# A nanobody against a glyoxalase-family protein, residue by residue

The target is a glyoxalase/fosfomycin resistance/dioxygenase domain-containing protein.

Target sequence: MKTDFILPVESRAESAVFYMAMFGALPLELSPSYAVVLMNDALKLGLARRSRAHAIASMRDVELPIRVAGREGVDALHDEWRRKGVTILQEPVSSETDYTFTCADPDGHRLRVSTQEAA

Starting nanobody, numbered sequentially along the chain: ELQLVESGGGLVQAGGSLTVSCAASGSGFGISVMGWSRQAPGKERELVAEIKDNGTIYYADTVKGRFTISRDNAKNTLYLQMNSLKPEDTAMYYCAALVTLRETGRYALYWGQGTQVTVSG

Here is the predicted structure of the unmutated complex.
Amino acid sequence: MKTDFILPVESRAESAVFYMAMFGALPLELSPSYAVVLMNDALKLGLARRSRAHAIASMRDVELPIRVAGREGVDALHDEWRRKGVTILQEPVSSETDYTFTCADPDGHRLRVSTQEAA
Amino acid sequence: ELQLVESGGGLVQAGGSLTVSCAASGSGFGISVMGWSRQAPGKERELVAEIKDNGTIYYADTVKGRFTISRDNAKNTLYLQMNSLKPEDTAMYYCAALVTLRETGRYALYWGQGTQVTVSG
Repeated sequence: MKTDFILPVESRAESAVFYMAMFGALPLELSPSYAVVLMNDALKLGLARRSRAHAIASMRDVELPIRVAGREGVDALHDEWRRKGVTILQEPVSSETDYTFTCADPDGHRLRVSTQEAA
Repeated sequence: ELQLVESGGGLVQAGGSLTVSCAASGSGFGISVMGWSRQAPGKERELVAEIKDNGTIYYADTVKGRFTISRDNAKNTLYLQMNSLKPEDTAMYYCAALVTLRETGRYALYWGQGTQVTVSG
């Protein structure tokens, strides 16, 4: 299966369940060391098992961008994912160019949900 | 606790049809997505079709137009109607469900034990 992005994770099973729950989809592919999940009905996210130290280090300065339509889309995902127990790192906030919140996956990888706003 | 039991697998000739079903039983959960994956010898388990609780359906490109997924919510039973079967459809077919556990609020992926579909010719 071809993927759009490969995310290093400590537990393939835990991370697959996380992304499947967030995006409401079954795994596209599953093996002992690798999984493919569909993120936001579009992105094929590969989950590759690595040590926890490697998973954290490899993504320390990187965020996974999730674009949604409008402020209401950002707020809706924020509310839904908070209800599902997702760790919120930054509550929804406006900047000059966007409206965004950030959250964390099981390895601490940052997910940034945003929409572009007029200044 | 969720239990998934597949049935309806068997031997069929190429070009034939077969329906497999999956009975979901138990309590204490809400089902968000159900679907069918298959695993042929020497290959990874791959998603064949899924149906979400809002009715949205996905099919893998290799089966689109030949397979139909459906769910009877009253009976908690998932079906896969397979038409125009090819030898390459030979695999163990697994029922899967993504659920929310009411006791903990956490989500879990459950699998059945599988049902064998063999297409000869």

All structures and outcomes here come from computation, and none has been measured in an experiment.

## The CDR loops and the target's helices

Round 1 makes three replacements in the nanobody, Val33Tyr, Tyr58Trp and Leu109Asn, and the modelled interface deteriorates sharply. Originally, Val33 rests against the target's Gly24 and Leu26, Tyr58 against its Leu28, and Leu109 against its Met20 and Pro27. The variant cannot be placed reliably on the target. Crowding by larger rings or the loss of a hydrophobic leucine could be responsible. The starting design remains the template, the running best on which each round builds.

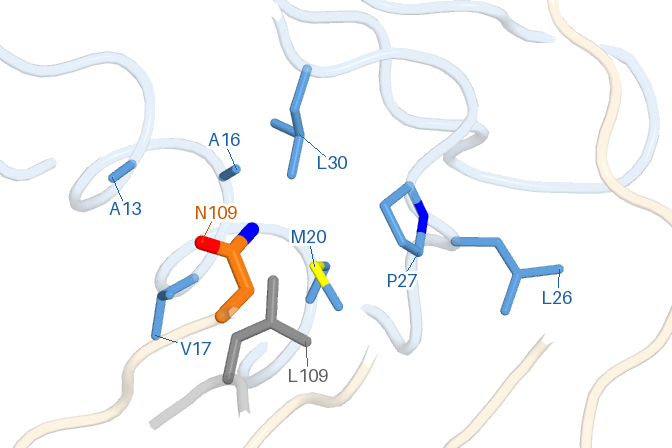
Leu109Asn, with the old side chain in gray, the new one in orange and target residues, including Met20, Leu26 and Pro27, in blue. In every panel, a dashed line is a polar contact in that particular model; only those that persist from model to model count as bonds in the text.

Round 2 combines Ser32Asn, Thr100Arg and Tyr107Phe, and scores above the template. Thr100 has no stable partner, whereas Arg100 hydrogen-bonds to the backbone of the target's Arg83. Phe107 keeps the tyrosine's contact with target Ala21 and adds target Lys84, while position 32 makes no lasting contact in either form. The extra reach of CDR3 is a plausible explanation, though no single replacement can be credited. All three carry forward.

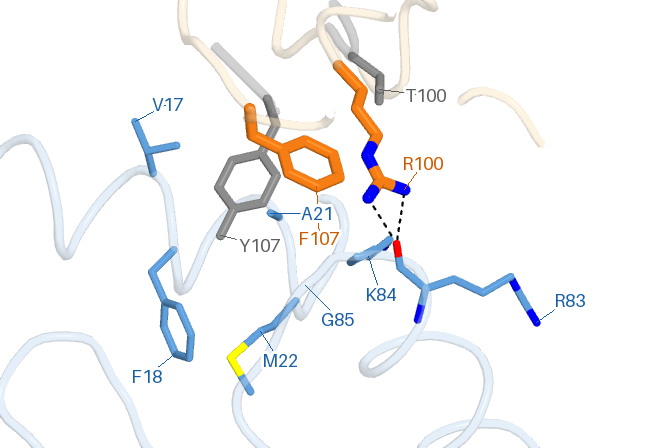
Tyr107Phe and Thr100Arg near the target's Ala21, Arg83 and Lys84.

## CDR2 and the stretch from target Gly24 to Leu28

In round 3, Glu50Gly makes the modelled interaction much weaker. The nanobody's Glu50 lies against target Ala25 and hydrogen-bonds to the backbone of target Leu26. Glycine has no side chain to do either job, and no dependable complex emerges. This suggests that the glutamate helps anchor the nanobody to the target's loop.

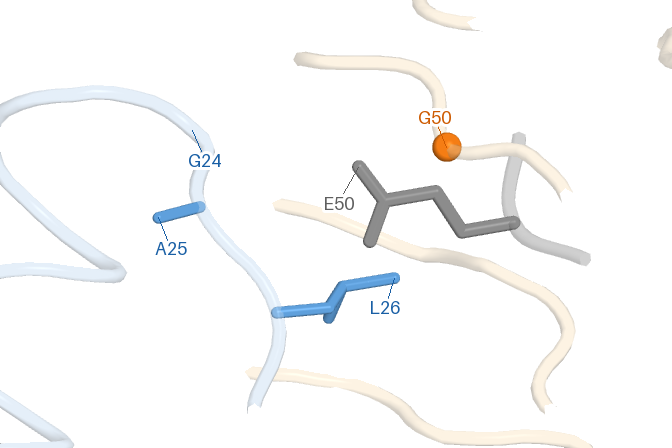
Glu50Gly beside the target's Gly24, Ala25 and Leu26.

Round 4 tries Tyr58Asn, and the modelled interface improves. The tyrosine leans on target Leu28, while the smaller, polar asparagine has no consistent target contact. The contacts do not explain why giving up that packing helps. Asn58 joins the template.

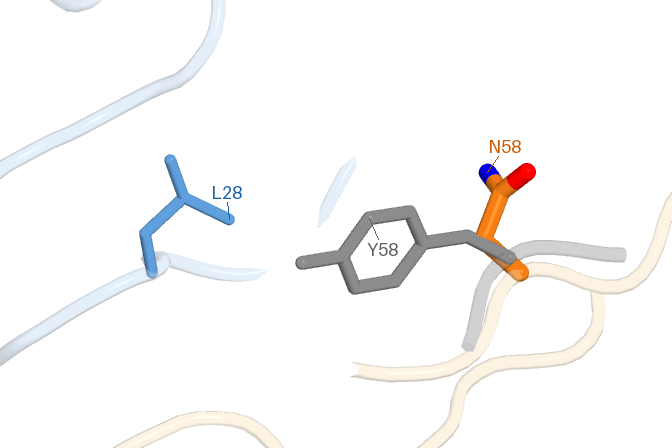
Tyr58Asn next to the target's Leu28.

## The hydrophobic patch around target Met20 and Leu26

With Val33Ile, Lys52Gly and Leu98Ile, round 5 scores far below the template. Beforehand, Val33 meets the target's Gly24 and Leu26, and Leu98 its Met20. Lys52 sits against target Gly24, hydrogen-bonds to its backbone and forms a salt bridge with target Asp41. The variant has no trustworthy binding arrangement. Both isoleucines are conservative replacements, so the missing lysine is the likeliest cause, although this round does not isolate it.

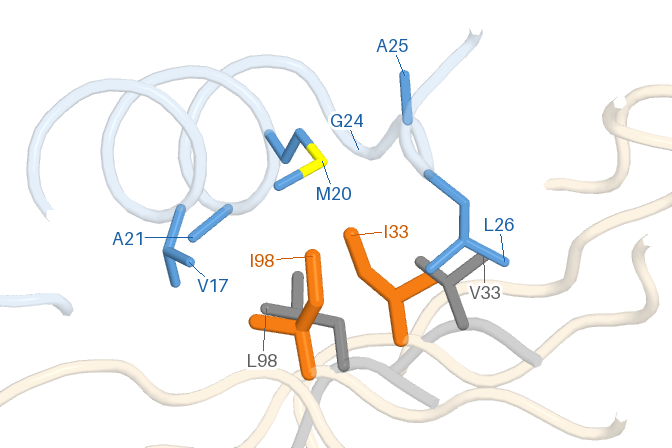
Leu98Ile and Val33Ile with the target's Met20, Ala21, Gly24 and Leu26.

Round 6 introduces Val33Ala, Arg100Ile and Leu109Phe, and the modelled interface deteriorates badly. Ala33 keeps target Leu26 but loses target Gly24. Ile100 gives up the arginine's hydrogen bond to target Arg83 and its contact with target Lys84.

Phe109 actually touches more than the leucine does in this template, adding the target's Leu26 and Pro27 to Met20. Meanwhile, target Leu26 loses contact with the nanobody's Ala96 and gains it with Glu50. The bulky ring may disturb the local fit, or its gains may simply be outweighed.

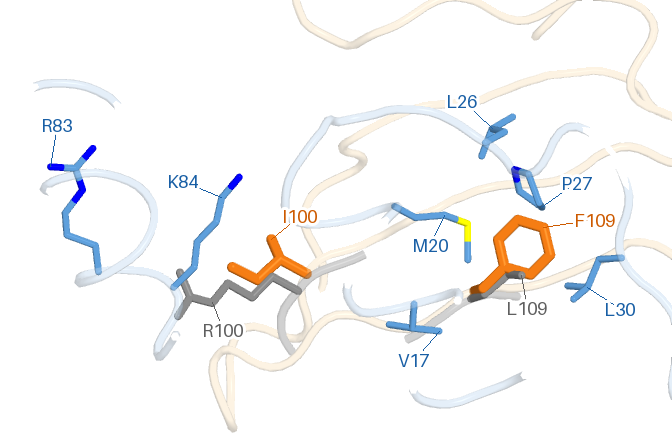
Leu109Phe and Arg100Ile with the target's Met20, Leu26, Pro27, Arg83 and Lys84.

Glu50Gln, Phe107Trp and Leu109Lys come together in round 7, and the modelled interaction gets far weaker. The variant's position on the target is too uncertain for new contacts to be read. Glutamine changes the group that bonds to the backbone of target Leu26, tryptophan needs more room by target Ala21 and Lys84, and lysine brings a charge to where leucine covers target Met20. Any of these could contribute.

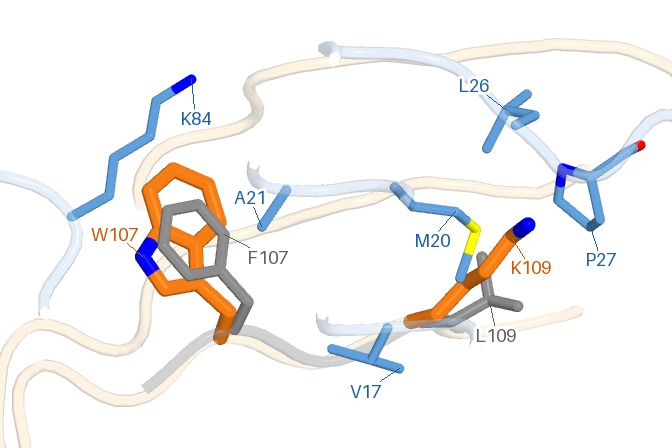
Phe107Trp and Leu109Lys, laid onto the earlier design's pose, near the target's Met20, Ala21, Pro27 and Lys84.

## CDR1 and the base of CDR3

Round 8 makes the single replacement Gly30Ser and scores about level with the template. Neither residue has a steady contact with the target, so the added hydroxyl apparently has little to act on. The template keeps Gly30.

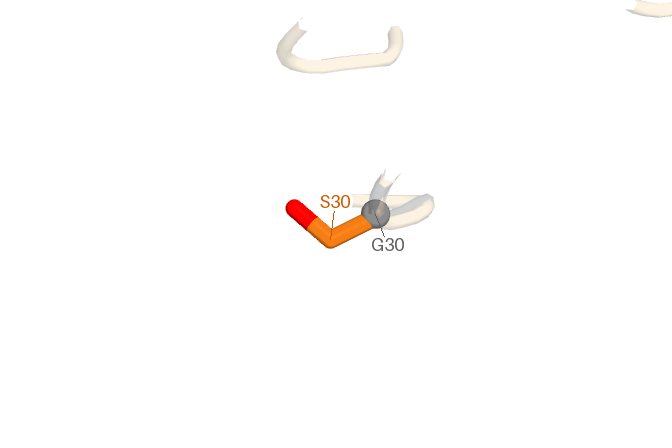
Gly30Ser, with no target residue close enough to be drawn.

Round 9 makes the single replacement Ala96Ser and scores far below the template. The alanine's methyl group sits against target Leu26, which serine only grazes. The nanobody's Lys52 also loses its packing against target Gly24 and its salt bridge with target Asp41. A hydroxyl probably suits the greasy leucine poorly, and the mismatch seems to be felt as far away as CDR2.

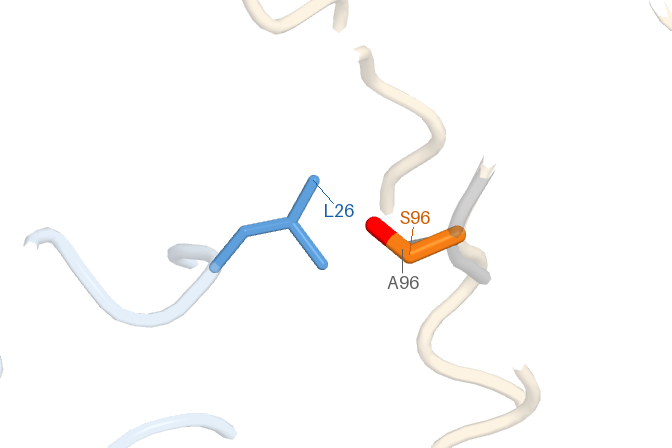
Ala96Ser beside the target's Leu26.

In round 10, Met34Ile, Asp53Asn and Ala108Val improve the modelled interface. None is a substantial contact. Position 34 brushes target Leu26 before and after, position 53 has no regular partner, and position 108 loses a faint touch on target Val17. The nanobody's Val33 does gain target Ala25, so the benefit may be indirect, perhaps a small adjustment of the loops. All three replacements enter the template.

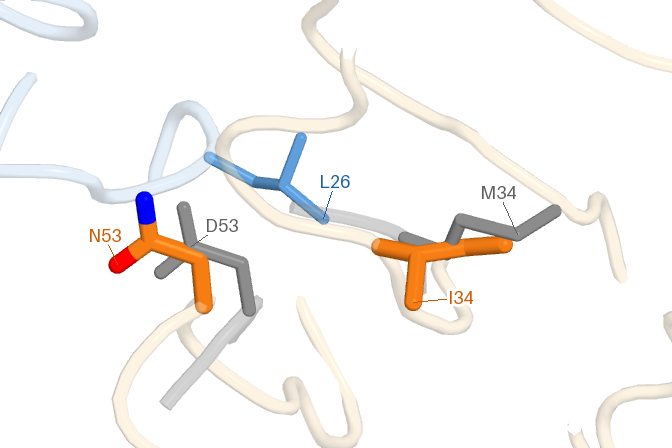
Met34Ile and Asp53Asn with the target's Leu26.

## From target Asp41 to the helix carrying Ala21

Round 11 tests Lys52Leu, and the modelled interaction becomes much weaker. In the current template, Lys52 hydrogen-bonds to the backbone of target Phe23, lies along target Gly24 and pairs with the negative charge of target Asp41. With leucine, no reliable complex is predicted. Leucine offers hydrocarbon but can form neither polar interaction, which points to the lysine's charged tip as the important part.

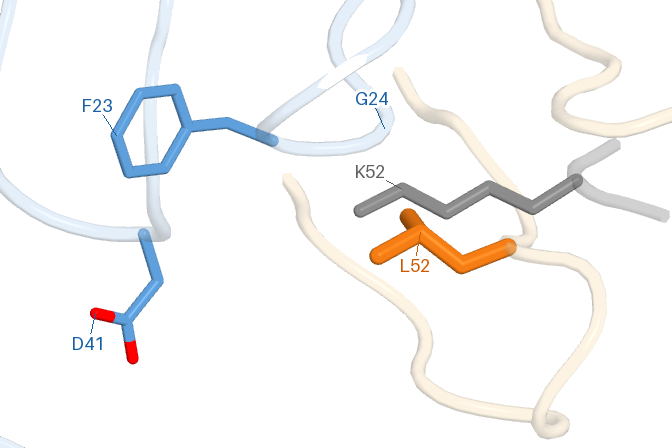
Lys52Leu with the target's Phe23, Gly24 and Asp41.

Ile34Arg, Ala97Val and Leu98Asn follow in round 12, where the modelled interface deteriorates severely. Ile34 and Ala97 only skim target Leu26, while Leu98 covers the target's Met20 and Ala21. The variant finds no convincing placement. Asparagine is probably a poor match for that nonpolar helix face, and the larger side chains at 34 and 97 might strain the nanobody's own packing.

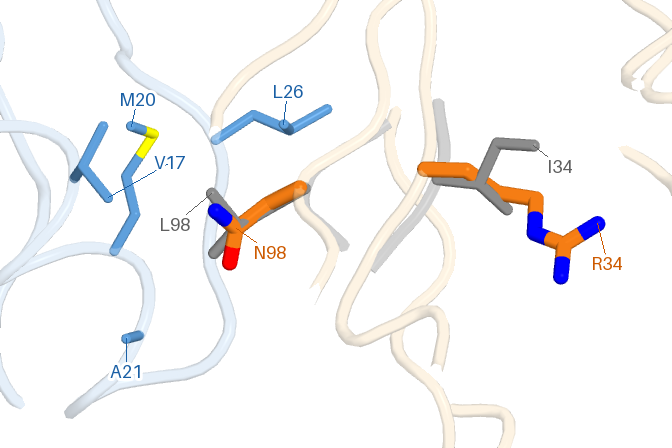
Leu98Asn and Ile34Arg near the target's Val17, Met20, Ala21 and Leu26.

Round 13 brings Asn32Leu, Asn53Asp and Arg102His, and the modelled interaction stays about as strong. Asn32 lightly touches the target's Met20, Ala21, Gly24 and Lys84, and of these Leu32 brushes only Ala21 and Lys84. Positions 53 and 102 have no stable partners in either version, and the nanobody's Glu50 loses its contact with target Ala25. These peripheral positions appear tolerant, and the template is unchanged.

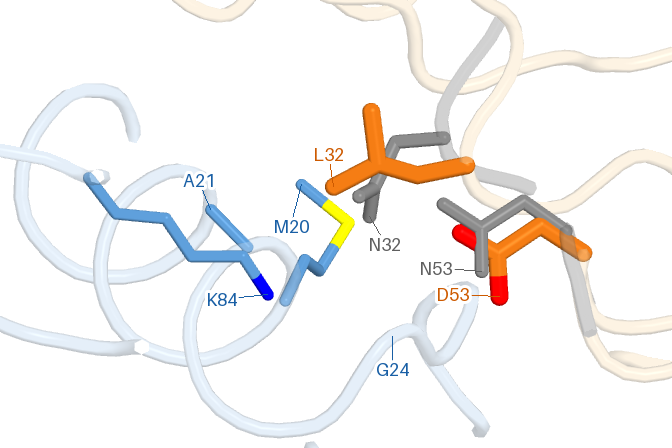
Asn32Leu and Asn53Asp with the target's Met20, Ala21, Gly24 and Lys84.

## Where CDR3 meets target Ala21 and Lys84

Round 14, with Val33Ser, Phe107Lys and Leu109Thr, scores far below the template. Val33 normally contacts the target's Gly24, Ala25 and Leu26, Phe107 its Ala21 and Lys84, and Leu109 its Met20 and Pro27. With all three made more polar, the complex is no longer well defined. Lost hydrophobic contact is a likely reason, and Lys107 may also be repelled by target Lys84.

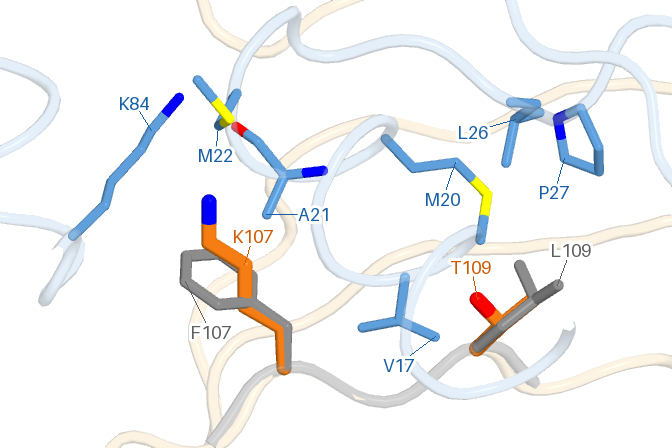
Phe107Lys and Leu109Thr, laid onto the earlier design's pose, with the target's Met20, Ala21, Pro27 and Lys84.

In round 15, Asn32Ile, Asn58Tyr and Phe107Tyr make the modelled interaction weaker. Ile32 retains just a glancing contact with target Gly24, Tyr58 regains target Leu28, and Tyr107 meets target Ala21 and Lys84 as phenylalanine does. The contacts offer no clear cause, but the result agrees with round 4, where asparagine outscores tyrosine at position 58.

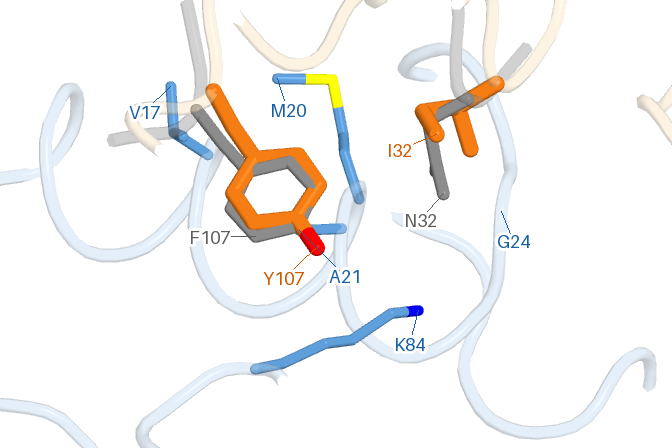
Phe107Tyr and Asn32Ile near the target's Ala21, Gly24 and Lys84.

Round 16 combines Glu50Leu, Lys52Gln and Phe107Glu, and the modelled interface deteriorates steeply. No credible pose remains to inspect. Leucine cannot reproduce Glu50's hydrogen bond to target Leu26, and neutral glutamine cannot form a salt bridge with target Asp41. Glutamate at 107 could in principle pair with target Lys84, but it removes the ring lying on target Ala21, and any such attraction evidently fails to compensate.

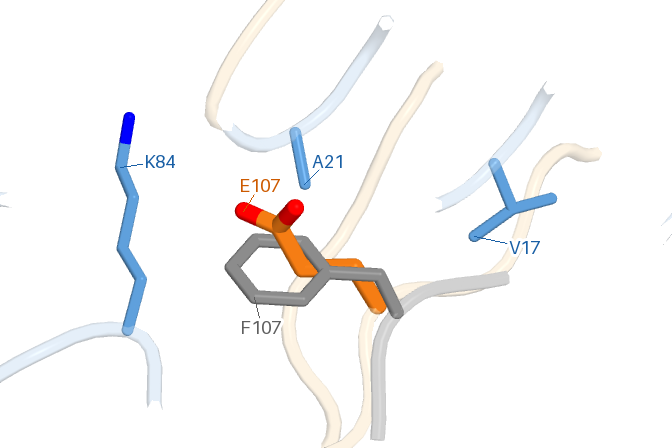
Phe107Glu, laid onto the earlier design's pose, beside the target's Val17, Ala21 and Lys84.

## Around the target's Gly24, Ala25 and Leu26

Round 17 tries Val33Ile, Arg100Gln and Phe107Tyr, and scores below the template. Ile33 and Tyr107 keep the partners of the residues they replace, but Gln100 lacks the arginine's hydrogen bond to target Arg83. Elsewhere in the nanobody, Lys52 gains a hydrogen bond to the backbone of target Gly24, while Ala96 loses target Leu26 and Leu109 loses target Pro27. The missing bond and looser packing could both matter.

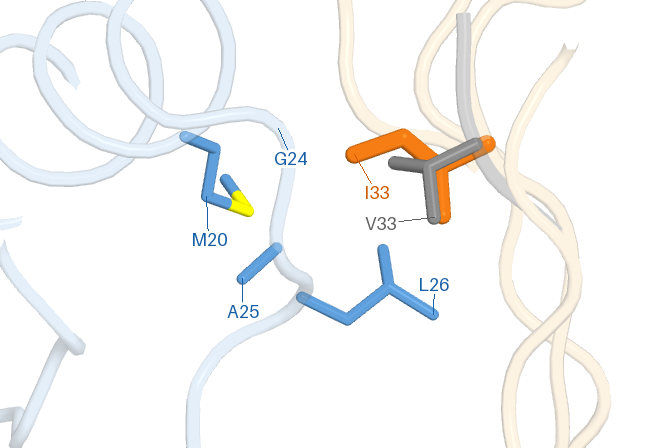
Val33Ile with the target's Met20, Gly24, Ala25 and Leu26.

With Val33Leu, Lys52Thr and Leu98Asn in round 18, the modelled interaction gets much weaker. The nanobody cannot be positioned with any certainty. Threonine lacks the length and charge with which Lys52 reaches target Asp41, and asparagine again takes hydrophobic cover from the target's Met20 and Ala21. Whether leucine can stand in for Val33 against the target's loop is impossible to tell alongside those changes.

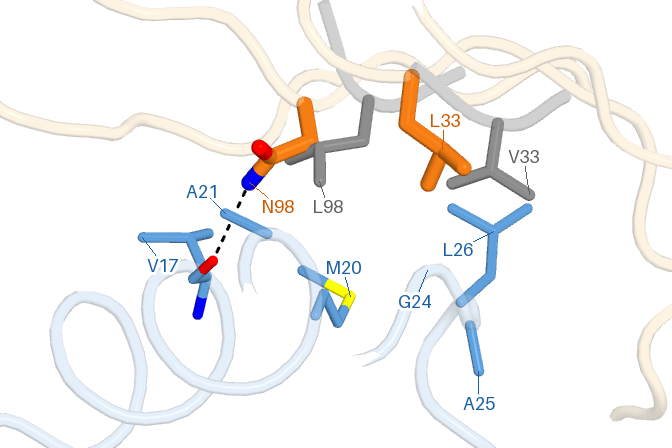
Val33Leu and Leu98Asn near the target's Met20, Ala21, Gly24 and Leu26.

Round 19 introduces Glu50Arg, Ala97Val and Arg100Trp, and scores far below the template. The variant yields no dependable model of the complex. Arginine at 50 reverses the charge and puts a hydrogen-bond donor where an acceptor meets the backbone of target Leu26. Trp100 removes the arginine that bonds to target Arg83, and Val97 enlarges a residue that hardly reaches target Leu26. Round 3 makes position 50 a reasonable suspect.

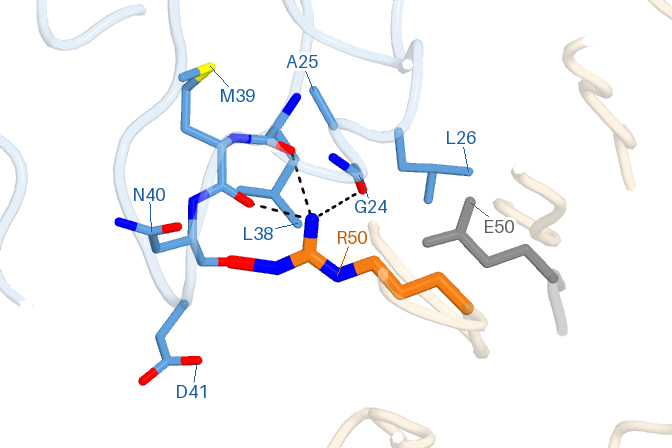
Glu50Arg with the target's Gly24, Ala25, Leu26 and Asp41.

## The whole interface

The best design is the template set in round 10, carrying Ser32Asn, Met34Ile, Asp53Asn, Tyr58Asn, Thr100Arg, Tyr107Phe and Ala108Val. It scores far above the starting nanobody, and its interface is predicted with moderate confidence.

Final sequence: ELQLVESGGGLVQAGGSLTVSCAASGSGFGINVIGWSRQAPGKERELVAEIKNNGTINYADTVKGRFTISRDNAKNTLYLQMNSLKPEDTAMYYCAALVRLRETGRFVLYWGQGTQVTVSG

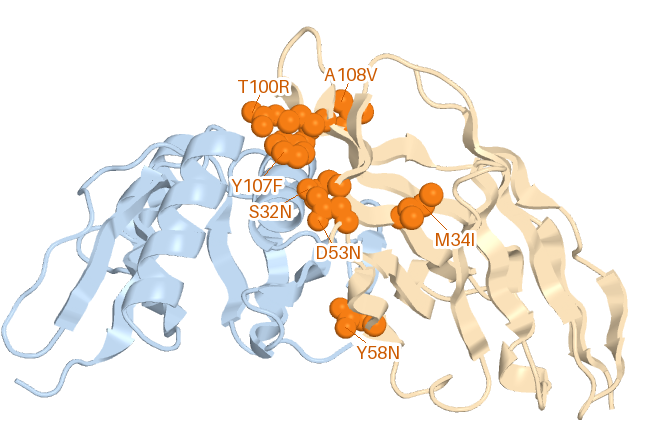
The final complex, with the target in pale blue, the nanobody in pale orange and the side chains that differ from the start as orange spheres.

The predictions favor a binder that holds the target's loop with two charged CDR2 side chains: Glu50 for the backbone of target Leu26, and Lys52 for target Asp41 and the backbone at Phe23 or Gly24. They also favor a small nonpolar residue at 96, against target Leu26. These three positions have the firmest support, since a single replacement at each greatly weakens the modelled interaction.

Around them, the favored side chains are hydrophobic: Val33 on the target's loop, Leu98 and Leu109 around its Met20, and Phe107 by its Ala21 and Lys84. Arg100 adds a long hydrogen-bond donor that reaches the backbone of target Arg83. These preferences rest on combined replacements and are less certain. The framework residues Glu44, Arg45, Leu47 and Trp111 line the target's strand from Leu28 to Ser31, with Arg45 and Leu47 bonding backbone to backbone, but no round varies them.

The predictions argue against removing either CDR2 charge or putting polar groups onto the hydrophobic patch, and they give no support to adding bulk there. They leave more freedom at the rim, at nanobody positions 30, 32, 53 and 102, and at 58 they favor a small asparagine over a tyrosine that touches more of the target.